# Designing a minibinder against a Eubacteriales transporter

The binder covered a patch of β-strands on its target, a transporter from Eubacteriales. This surface combined aromatic and small side chains, bordered by arginine-bearing loops and a proline-rich N-terminal segment.

Target sequence: MFFYNNQLPPGPPPSYIPKKSKGPELKAIDPGAIRFCRYKFTYIWLENGRSFWVWLIFVGRNSIAGYKWIRGRWRFWGTDIRNIDSFYC

Starting binder, 89 residues: DEEIKEFVDELRKLVNKAEKDVNGEPDDNPELPNMKFDLEKIKALKEFIDEFFASLPRKNIKSKKDRKRFKKELKKLQKRIKKIIKKAQ

Backbone model:
């Protein structure tokens, strides 16, 4: 079983999970700030409580898409930006 | 539908970069990642496009004409990337 092989992202994500440090005091500063995470490893916290590493290809006004790290593999993934509670890149 | 079109456009830009890298042409697009496509990355891009194409039936696309257009454009990208893979082998 290959953990990451033949994948577009440059490698596996960081092995750590960032602290969720973007509290309420920073939430309204730049609604388009996630666009600076394009082509970077980005940790996503969803409003539903799930969180994971992604590698972003597309950041639009209403949606993002790219790869999600799942058990040693990058897999296609996308979501509506409104589902995102916070992010780190 | 507008954001799906933008995503397809982003995929086209990645295929264009892959073609330029295989042909040894300079990369002059500042929005693309600072990486060079080798055979493994080109195959990964193909797998990403194939997965997006397979996901189209589940996407909320308002117009049947737009859905057919996106399928046609993605099929063109699939054909182009197959040719690029053959050249890179």
């Amino acid at each position: 079983m290959f953990f990451y092989n033949n994948q577009l992202p440059p490698g596996p994500p960081p092995s750590y999970i960032p602290k969720k440090s973007k509290g309420p005091e920073l939430k309204a500063i730049d609604p388009g700030a996630i666009r600076f995470c394009r082509y970077k490893f980005t940790y996503i916290w969803l409003e539903n409580g799930r969180s994971f590493w992604v590698w972003l290809i597309f950041v639009g006004r209403n949606s993002i898409a790219g790869y999600k790290w799942i058990r040693g593999r990058w897999r296609f993934w996308g979501t509506d930006i409104r589902n995102i509670d916070s992010f780190y890149c | 539908d507008e954001e799906i079109k933008e995503f397809v456009d982003e995929l086209r830009k990645l295929v264009n970069k892959a073609e330029k890298d295989v042909n040894g042409e300079p990369d002059d697009n500042p929005e693309l990642p600072n990486m060079k496509f080798d055979l493994e990355k080109i195959k990964a891009l193909k797998e990403f496009i194939d997965e997006f194409f397979a996901s189209l039936p589940r996407k909320n696309i308002k117009s049947k004409k737009d859905r057919k257009r996106f399928k046609k454009e993605l099929k063109k990208l699939q054909k182009r990337i197959k040719k690029i893979i053959k050249k890179a082998q």

The binder's first helix lay against target Y39, F58 and the turn from G60 to S63. Its second helix covered target Y67 and F76, and the connecting loop touched target L8. All structures and outcomes here are predictions from models, and none was checked by experiment. Each design made swaps in the best design so far and was compared with it.

## 1. L32V, A44L

Binder L32, in the loop, had no stable contact. A44, in the second helix, touched target Q7 and L8 and made a backbone hydrogen bond to Y67. The design was predicted to bind worse. It could not be placed reliably on the target, leaving the cause unclear.

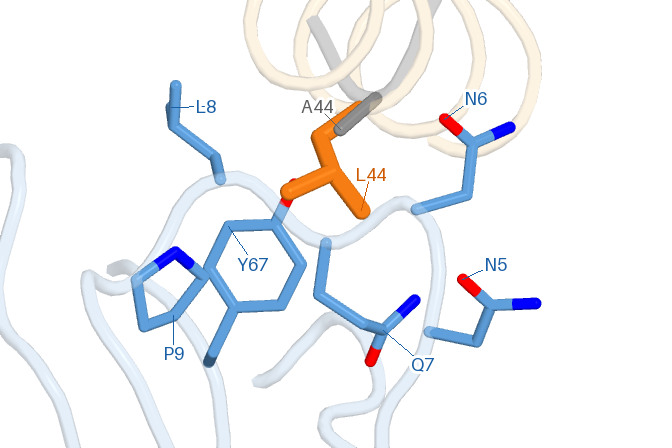
A44L overlaid on the earlier pose, with the old side chain gray, the new one orange and target residues, including Q7, L8 and Y67, blue. Only one of the repeated predictions is pictured each time, with dashes for its possible hydrogen bonds; only those that persist from model to model count as bonds in the text.

## 2. E3M, F7V, E10K, F37Y

In the first helix, E3 hydrogen-bonded to the target's turn, F7 rested on target F58 and A65, and E10 paired with target R38 and Y39. Loop residue F37 touched target L8. The calculation disfavored these swaps and gave no dependable binding position. Methionine cannot replace a carboxylate's hydrogen bonds, and lysine may have repelled R38.

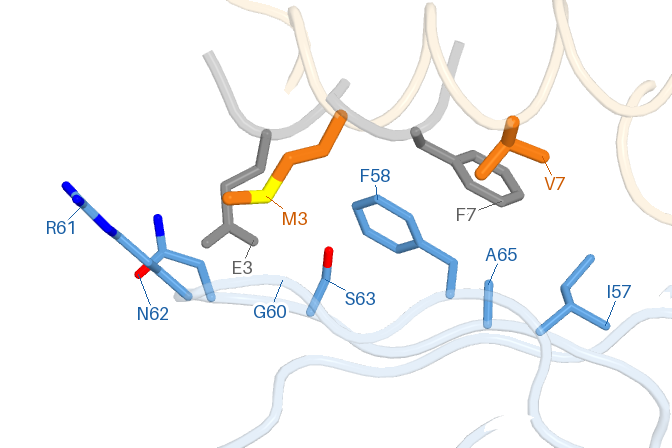
E3M and F7V beside target F58, R61, S63 and A65.

## 3. E3Y, E10D, F48T, F52I

The same two glutamates changed along with second-helix F48, which covered target I57, G66, Y67 and F76, and F52, which also met F76. Predicted binding was worse, and the placement was uncertain. Shrinking both phenylalanines plausibly left hydrophobic surface uncovered, although altered polar contacts could also have contributed.

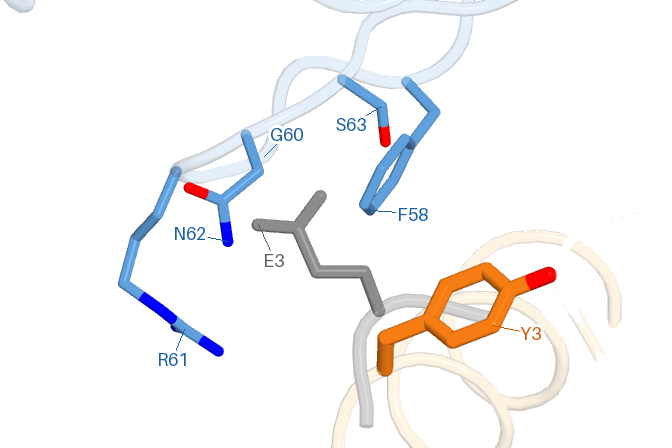
E3Y overlaid on the earlier pose near target F58 and G60 to S63.

## 4. F7Y, E10K, L14V, L45Y

Binder F7 lay on target F58 and A65, while E10 formed a salt bridge with R38. First-helix L14 touched target Y39, and second-helix L45 grazed L8. This combination was disfavored by the calculation. No trustworthy complex emerged, but charge reversal beside R38 was again a possible cause.

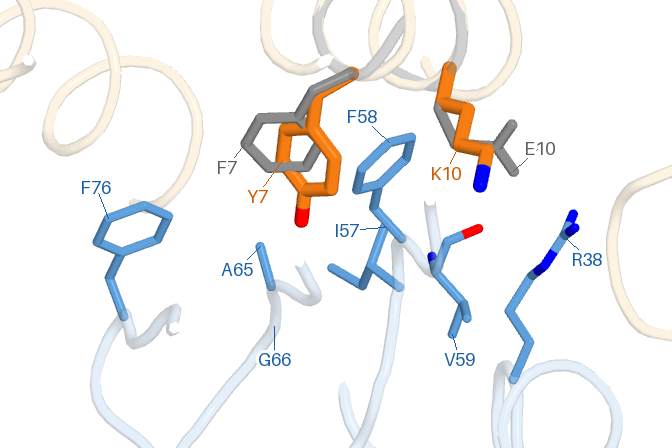
F7Y and E10K overlaid on the earlier pose near target R38, F58 and A65.

## 5. E6H, E47L

First-helix E6 leaned on target F58 and formed a salt bridge with R61, whereas second-helix E47 had no lasting partner. The design was predicted to bind worse, so the starting sequence remained the best design so far. With its placement unresolved, contacts could not explain the decline.

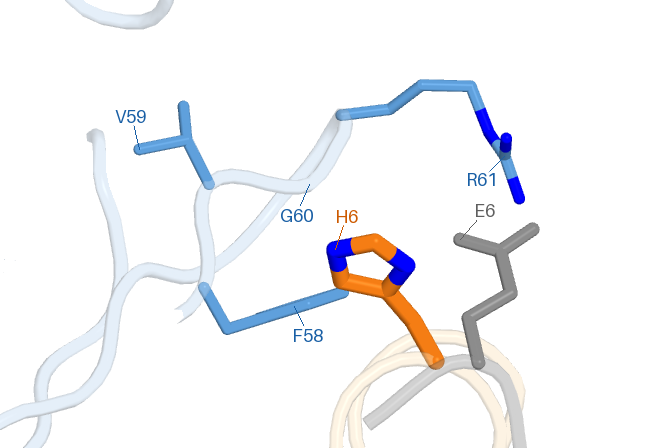
E6H overlaid on the earlier pose beside target F58 and R61.

## 6. E3D, F7M

Binder E3 hydrogen-bonded to the backbone of target R61, N62 and S63 and to the N62 and S63 side chains. F7 covered target F58 and A65. The calculation favored this pair, and both swaps were carried forward.

D3 kept those bonds except the one to the N62 side chain, and now nestled against target F58 and G60. M7 touched only F58. The shorter acid may have fitted the turn more snugly, or flexible methionine may have eased packing, but neither was tested alone.

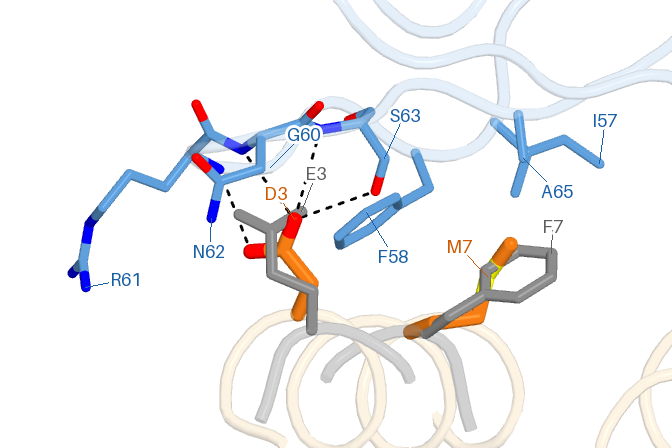
E3D and F7M with target F58, G60 to S63 and A65.

## 7. D3S, A44E, E47A, F48L

Binder D3 held the target's turn, A44 touched target Q7, L8 and Y67, E47 brushed N6, and F48 lay among I57, Y67 and F76. The design was predicted to bind far worse and found no reliable position. Smaller side chains at binder positions 3 and 48 could have weakened both anchors, while E44 brought charge toward a largely nonpolar surface.

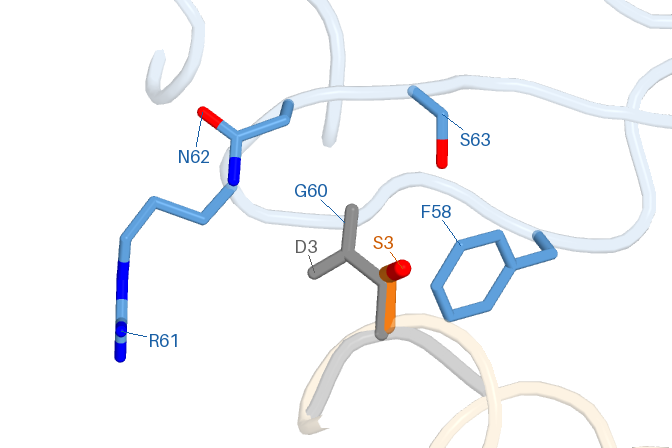
D3S overlaid on the earlier pose near target G60 to S63.

## 8. E6Q, M35Q, A44L, E51G

Binder E6 touched target F58, loop residue M35 met L8, A44 sat by Q7 and L8, and second-helix E51 rested on F76. Strongly favored by the calculation, this became the best design so far, with all four swaps retained.

The binder shifted on the target. L44 reached target P9, Y67 and W74 while keeping its backbone bond to Y67. Q35 lay against target N6 and L8 and hydrogen-bonded to the backbone of N5, Q7 and L8. Q6 stayed on F58, and G51 hardly reached F76. Elsewhere, binder M7 gained target A65, binder L14 and K17 gained Q7, and binder P33 left Y39. Burying leucine among rings and engaging the N-terminal segment probably helped, though no swap could take sole credit.

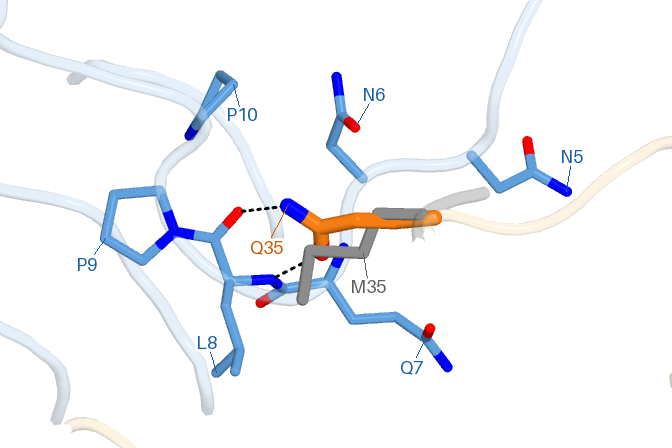
M35Q beside target N5 to P10, with the old binder overlaid on the new pose.

## 9. M7I, F37Y

Binder M7 contacted target F58 and A65, and F37 contacted L8. Predicted binding was about the same, and the swaps were not kept. I7 retained only F58. Y37 kept L8 and added a hydrogen bond to target Q7, which binder K17 no longer touched. These small gains and losses may have balanced.

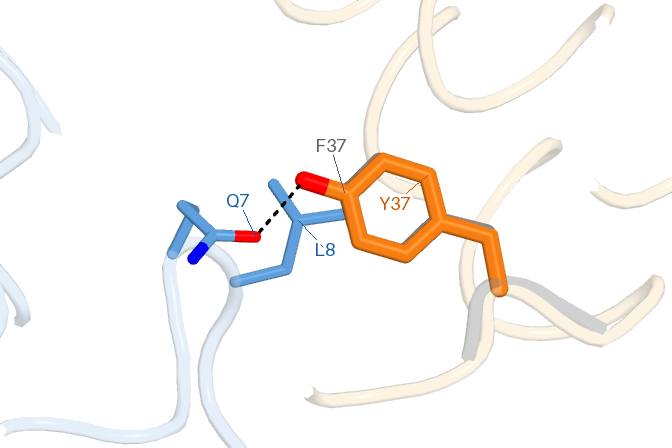
F37Y beside target Q7 and L8.

## 10. D3E, Q6E, Q35M, L44A

These swaps restored starting residues. Binder D3 had held the target's turn, Q6 had touched target F58, Q35 had followed the N-terminal segment, and L44 had met P9, Y67 and W74. The calculation strongly disfavored the reversal and produced no convincing complex. Apparently the remaining changes, M7 and G51, could not sustain the predicted gains by themselves.

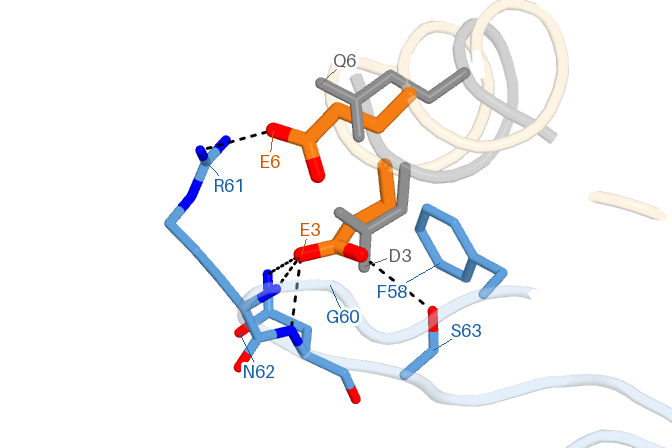
D3E and Q6E near target F58 and G60 to S63.

## 11. D21H, R69K

Neither D21, in the binder's first helix, nor R69, in its third, made steady contact with the target. The calculation showed no clear preference, and the swaps were set aside. Both new residues also lay off the interface, which probably explained the tolerance. Binder K17, L32 and N34 lost contacts with target Q7, F3 and N5, suggesting that these were dispensable.

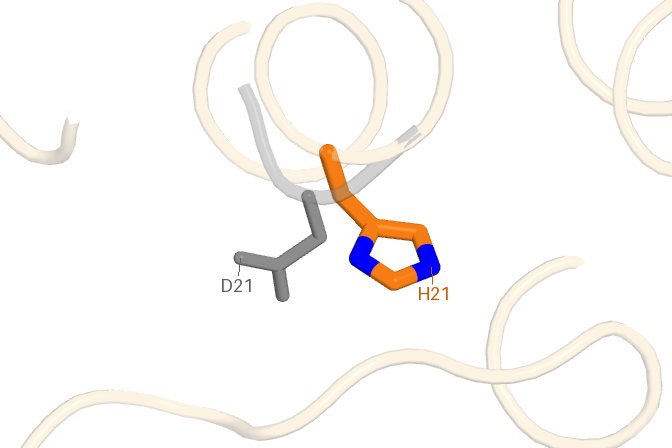
D21H, with no target residue near enough to be drawn.

## 12. P33M, G51L

Loop residue P33 lay on target Y4 and paired backbone to backbone with N5, while G51 skimmed F76. The design was predicted to bind about equally well and was not adopted. M33 kept those contacts, adding target F2 and a backbone bond to F3. L51 settled on F76, and binder M7 lost A65. The extra contacts may have been too peripheral to matter.

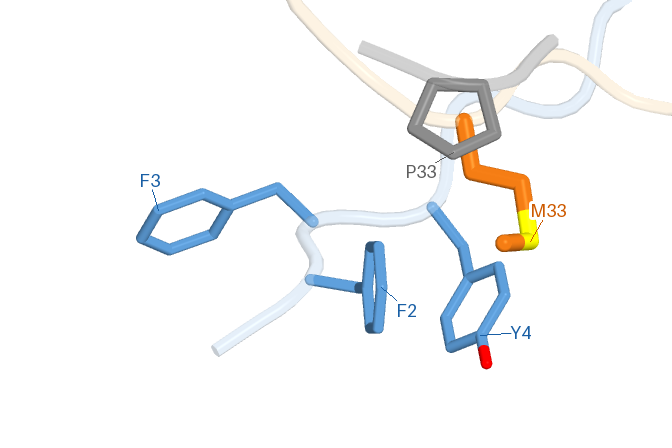
P33M beside target F2, F3 and Y4.

## 13. L14A, L45F, E47R, F48R

Binder L14 touched target Q7, L45 grazed L8 and Y67, and E47 brushed W74 to F76. Binder F48 covered target I57, A65, G66, Y67 and F76. Predicted binding was much worse, with no dependable placement. Burying arginine in the hydrophobic site of F48 was a likely cost, and R47 may also have repelled target R75.

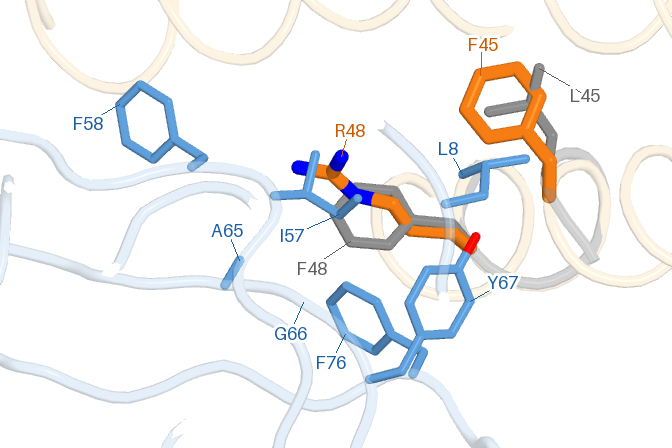
F48R and L45F overlaid on the earlier pose near target L8, I57, Y67 and F76.

## 14. Q35F, F48Y

Binder Q35 hydrogen-bonded along the target's N-terminal backbone, and F48 occupied the patch between target I57, Y67 and F76. Predicted binding hardly changed, so the best design so far stood.

Y48 preserved the ring's contacts, suggesting that either aromatic residue suited the site. F35 touched only target L8, binder E10 lost its bond to Y39, and binder L14 and K17 left Q7 as P33 reached it. The hydrogen bonds of Q35 therefore seemed replaceable, perhaps by nonpolar packing.

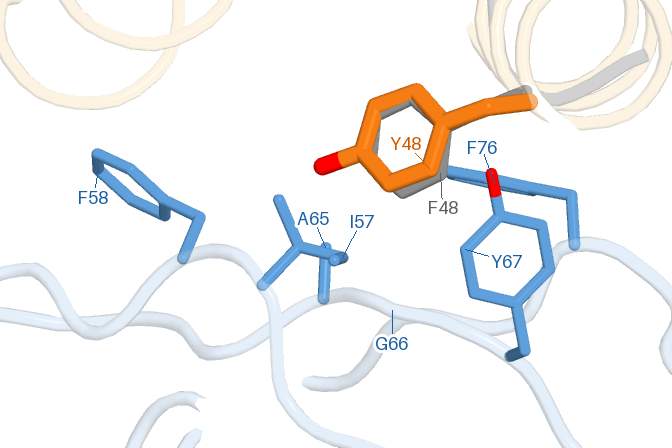
F48Y among target I57, A65, G66, Y67 and F76.

## 15. K17R, N34H, L44D, E47R

Binder K17 touched target Q7, loop residue N34 hydrogen-bonded to N5, L44 sat among P9, Y67 and W74, and E47 lightly met W74 to F76. The design was strongly disfavored by the calculation.

The binder moved, taking D44 to target R75 and F76 and placing R47 beside the like charge of R75. R17 only grazed Q7, and H34 rested on N5. The first helix gained contacts with target F58 and F76 but lost hydrogen bonds to Y39 and the S63 backbone. Charge repulsion and the loss of leucine's hydrophobic packing were plausible causes.

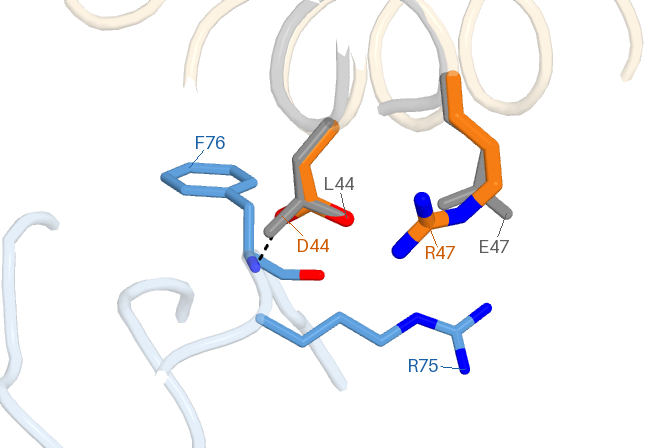
L44D and E47R near target R75 and F76, with the old binder overlaid on the new pose.

## 16. E10D, K41L

Binder E10 formed a salt bridge with target R38 and a hydrogen bond with Y39, while second-helix K41 lay against L8. The pair was predicted to bind far worse, and its position was uncertain. Aspartate may have been too short to reach the same partners, though the loss of lysine could equally have mattered.

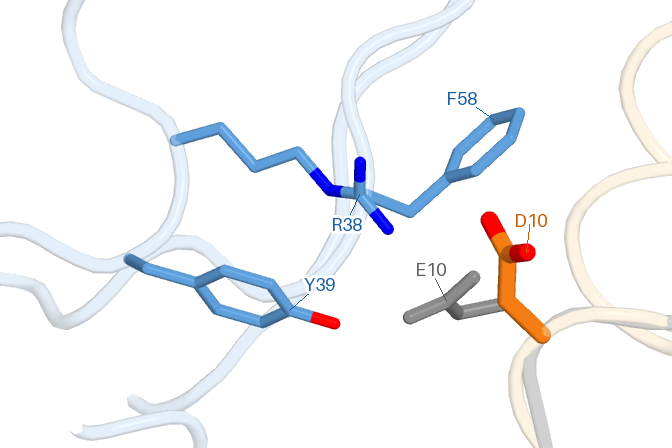
E10D overlaid on the earlier pose near target R38, Y39 and F58.

## 17. P33S, Q35L, L44A, G51M

Binder P33 and Q35 held the target's N-terminal segment, L44 contacted target P9, Y67 and W74, and G51 scarcely met F76. The calculation disfavored this design by a wide margin.

The binder shifted, leaving S33 without a steady partner and L35 on target W55. A44 returned to Q7 and L8, M51 touched F76, and binder L14 moved from Q7 to Y39. Losing the loop's hold and the leucine's bulk together probably undid the earlier fit.

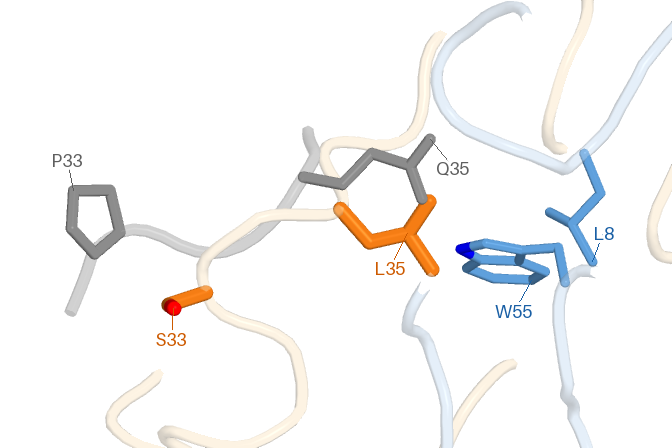
Q35L and P33S with target L8 and W55, and the old binder overlaid on the new pose.

## The final design and the target's preferences

Design 8 was the best overall, carrying E3D, E6Q, F7M, M35Q, A44L and E51G. It was predicted to bind far better than the start, with a confidently modelled interface.

Final sequence: DEDIKQMVDELRKLVNKAEKDVNGEPDDNPELPNQKFDLEKIKLLKEFIDGFFASLPRKNIKSKKDRKRFKKELKKLQKRIKKIIKKAQ

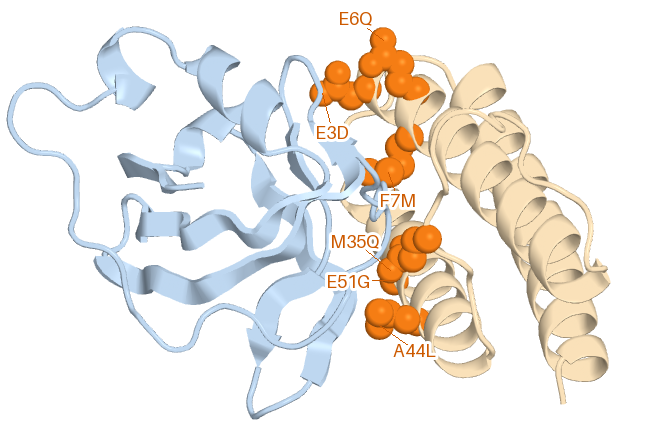
The final complex, with the target pale blue, the binder pale orange and side chains that differ from the start as orange spheres.

On the binder's first helix, the predictions favored aspartate at position 3 against the target's turn, methionine or isoleucine at 7 on target F58, and glutamate at 10 beside target R38. On the second, they favored leucine at 44 against target P9, Y67 and W74, and an aromatic ring at 48 between target I57, Y67 and F76. The best designs laid their loop along the target's N-terminal segment, with some freedom at binder positions 33, 35 and 37.

Disfavored designs included those with charge or a return to alanine at binder position 44, a nonaromatic residue at 48, a shortened or reversed charge at 10, or arginine at 47 near target R75. Because swaps always came in groups, these preferences remained inferences from the predicted combinations.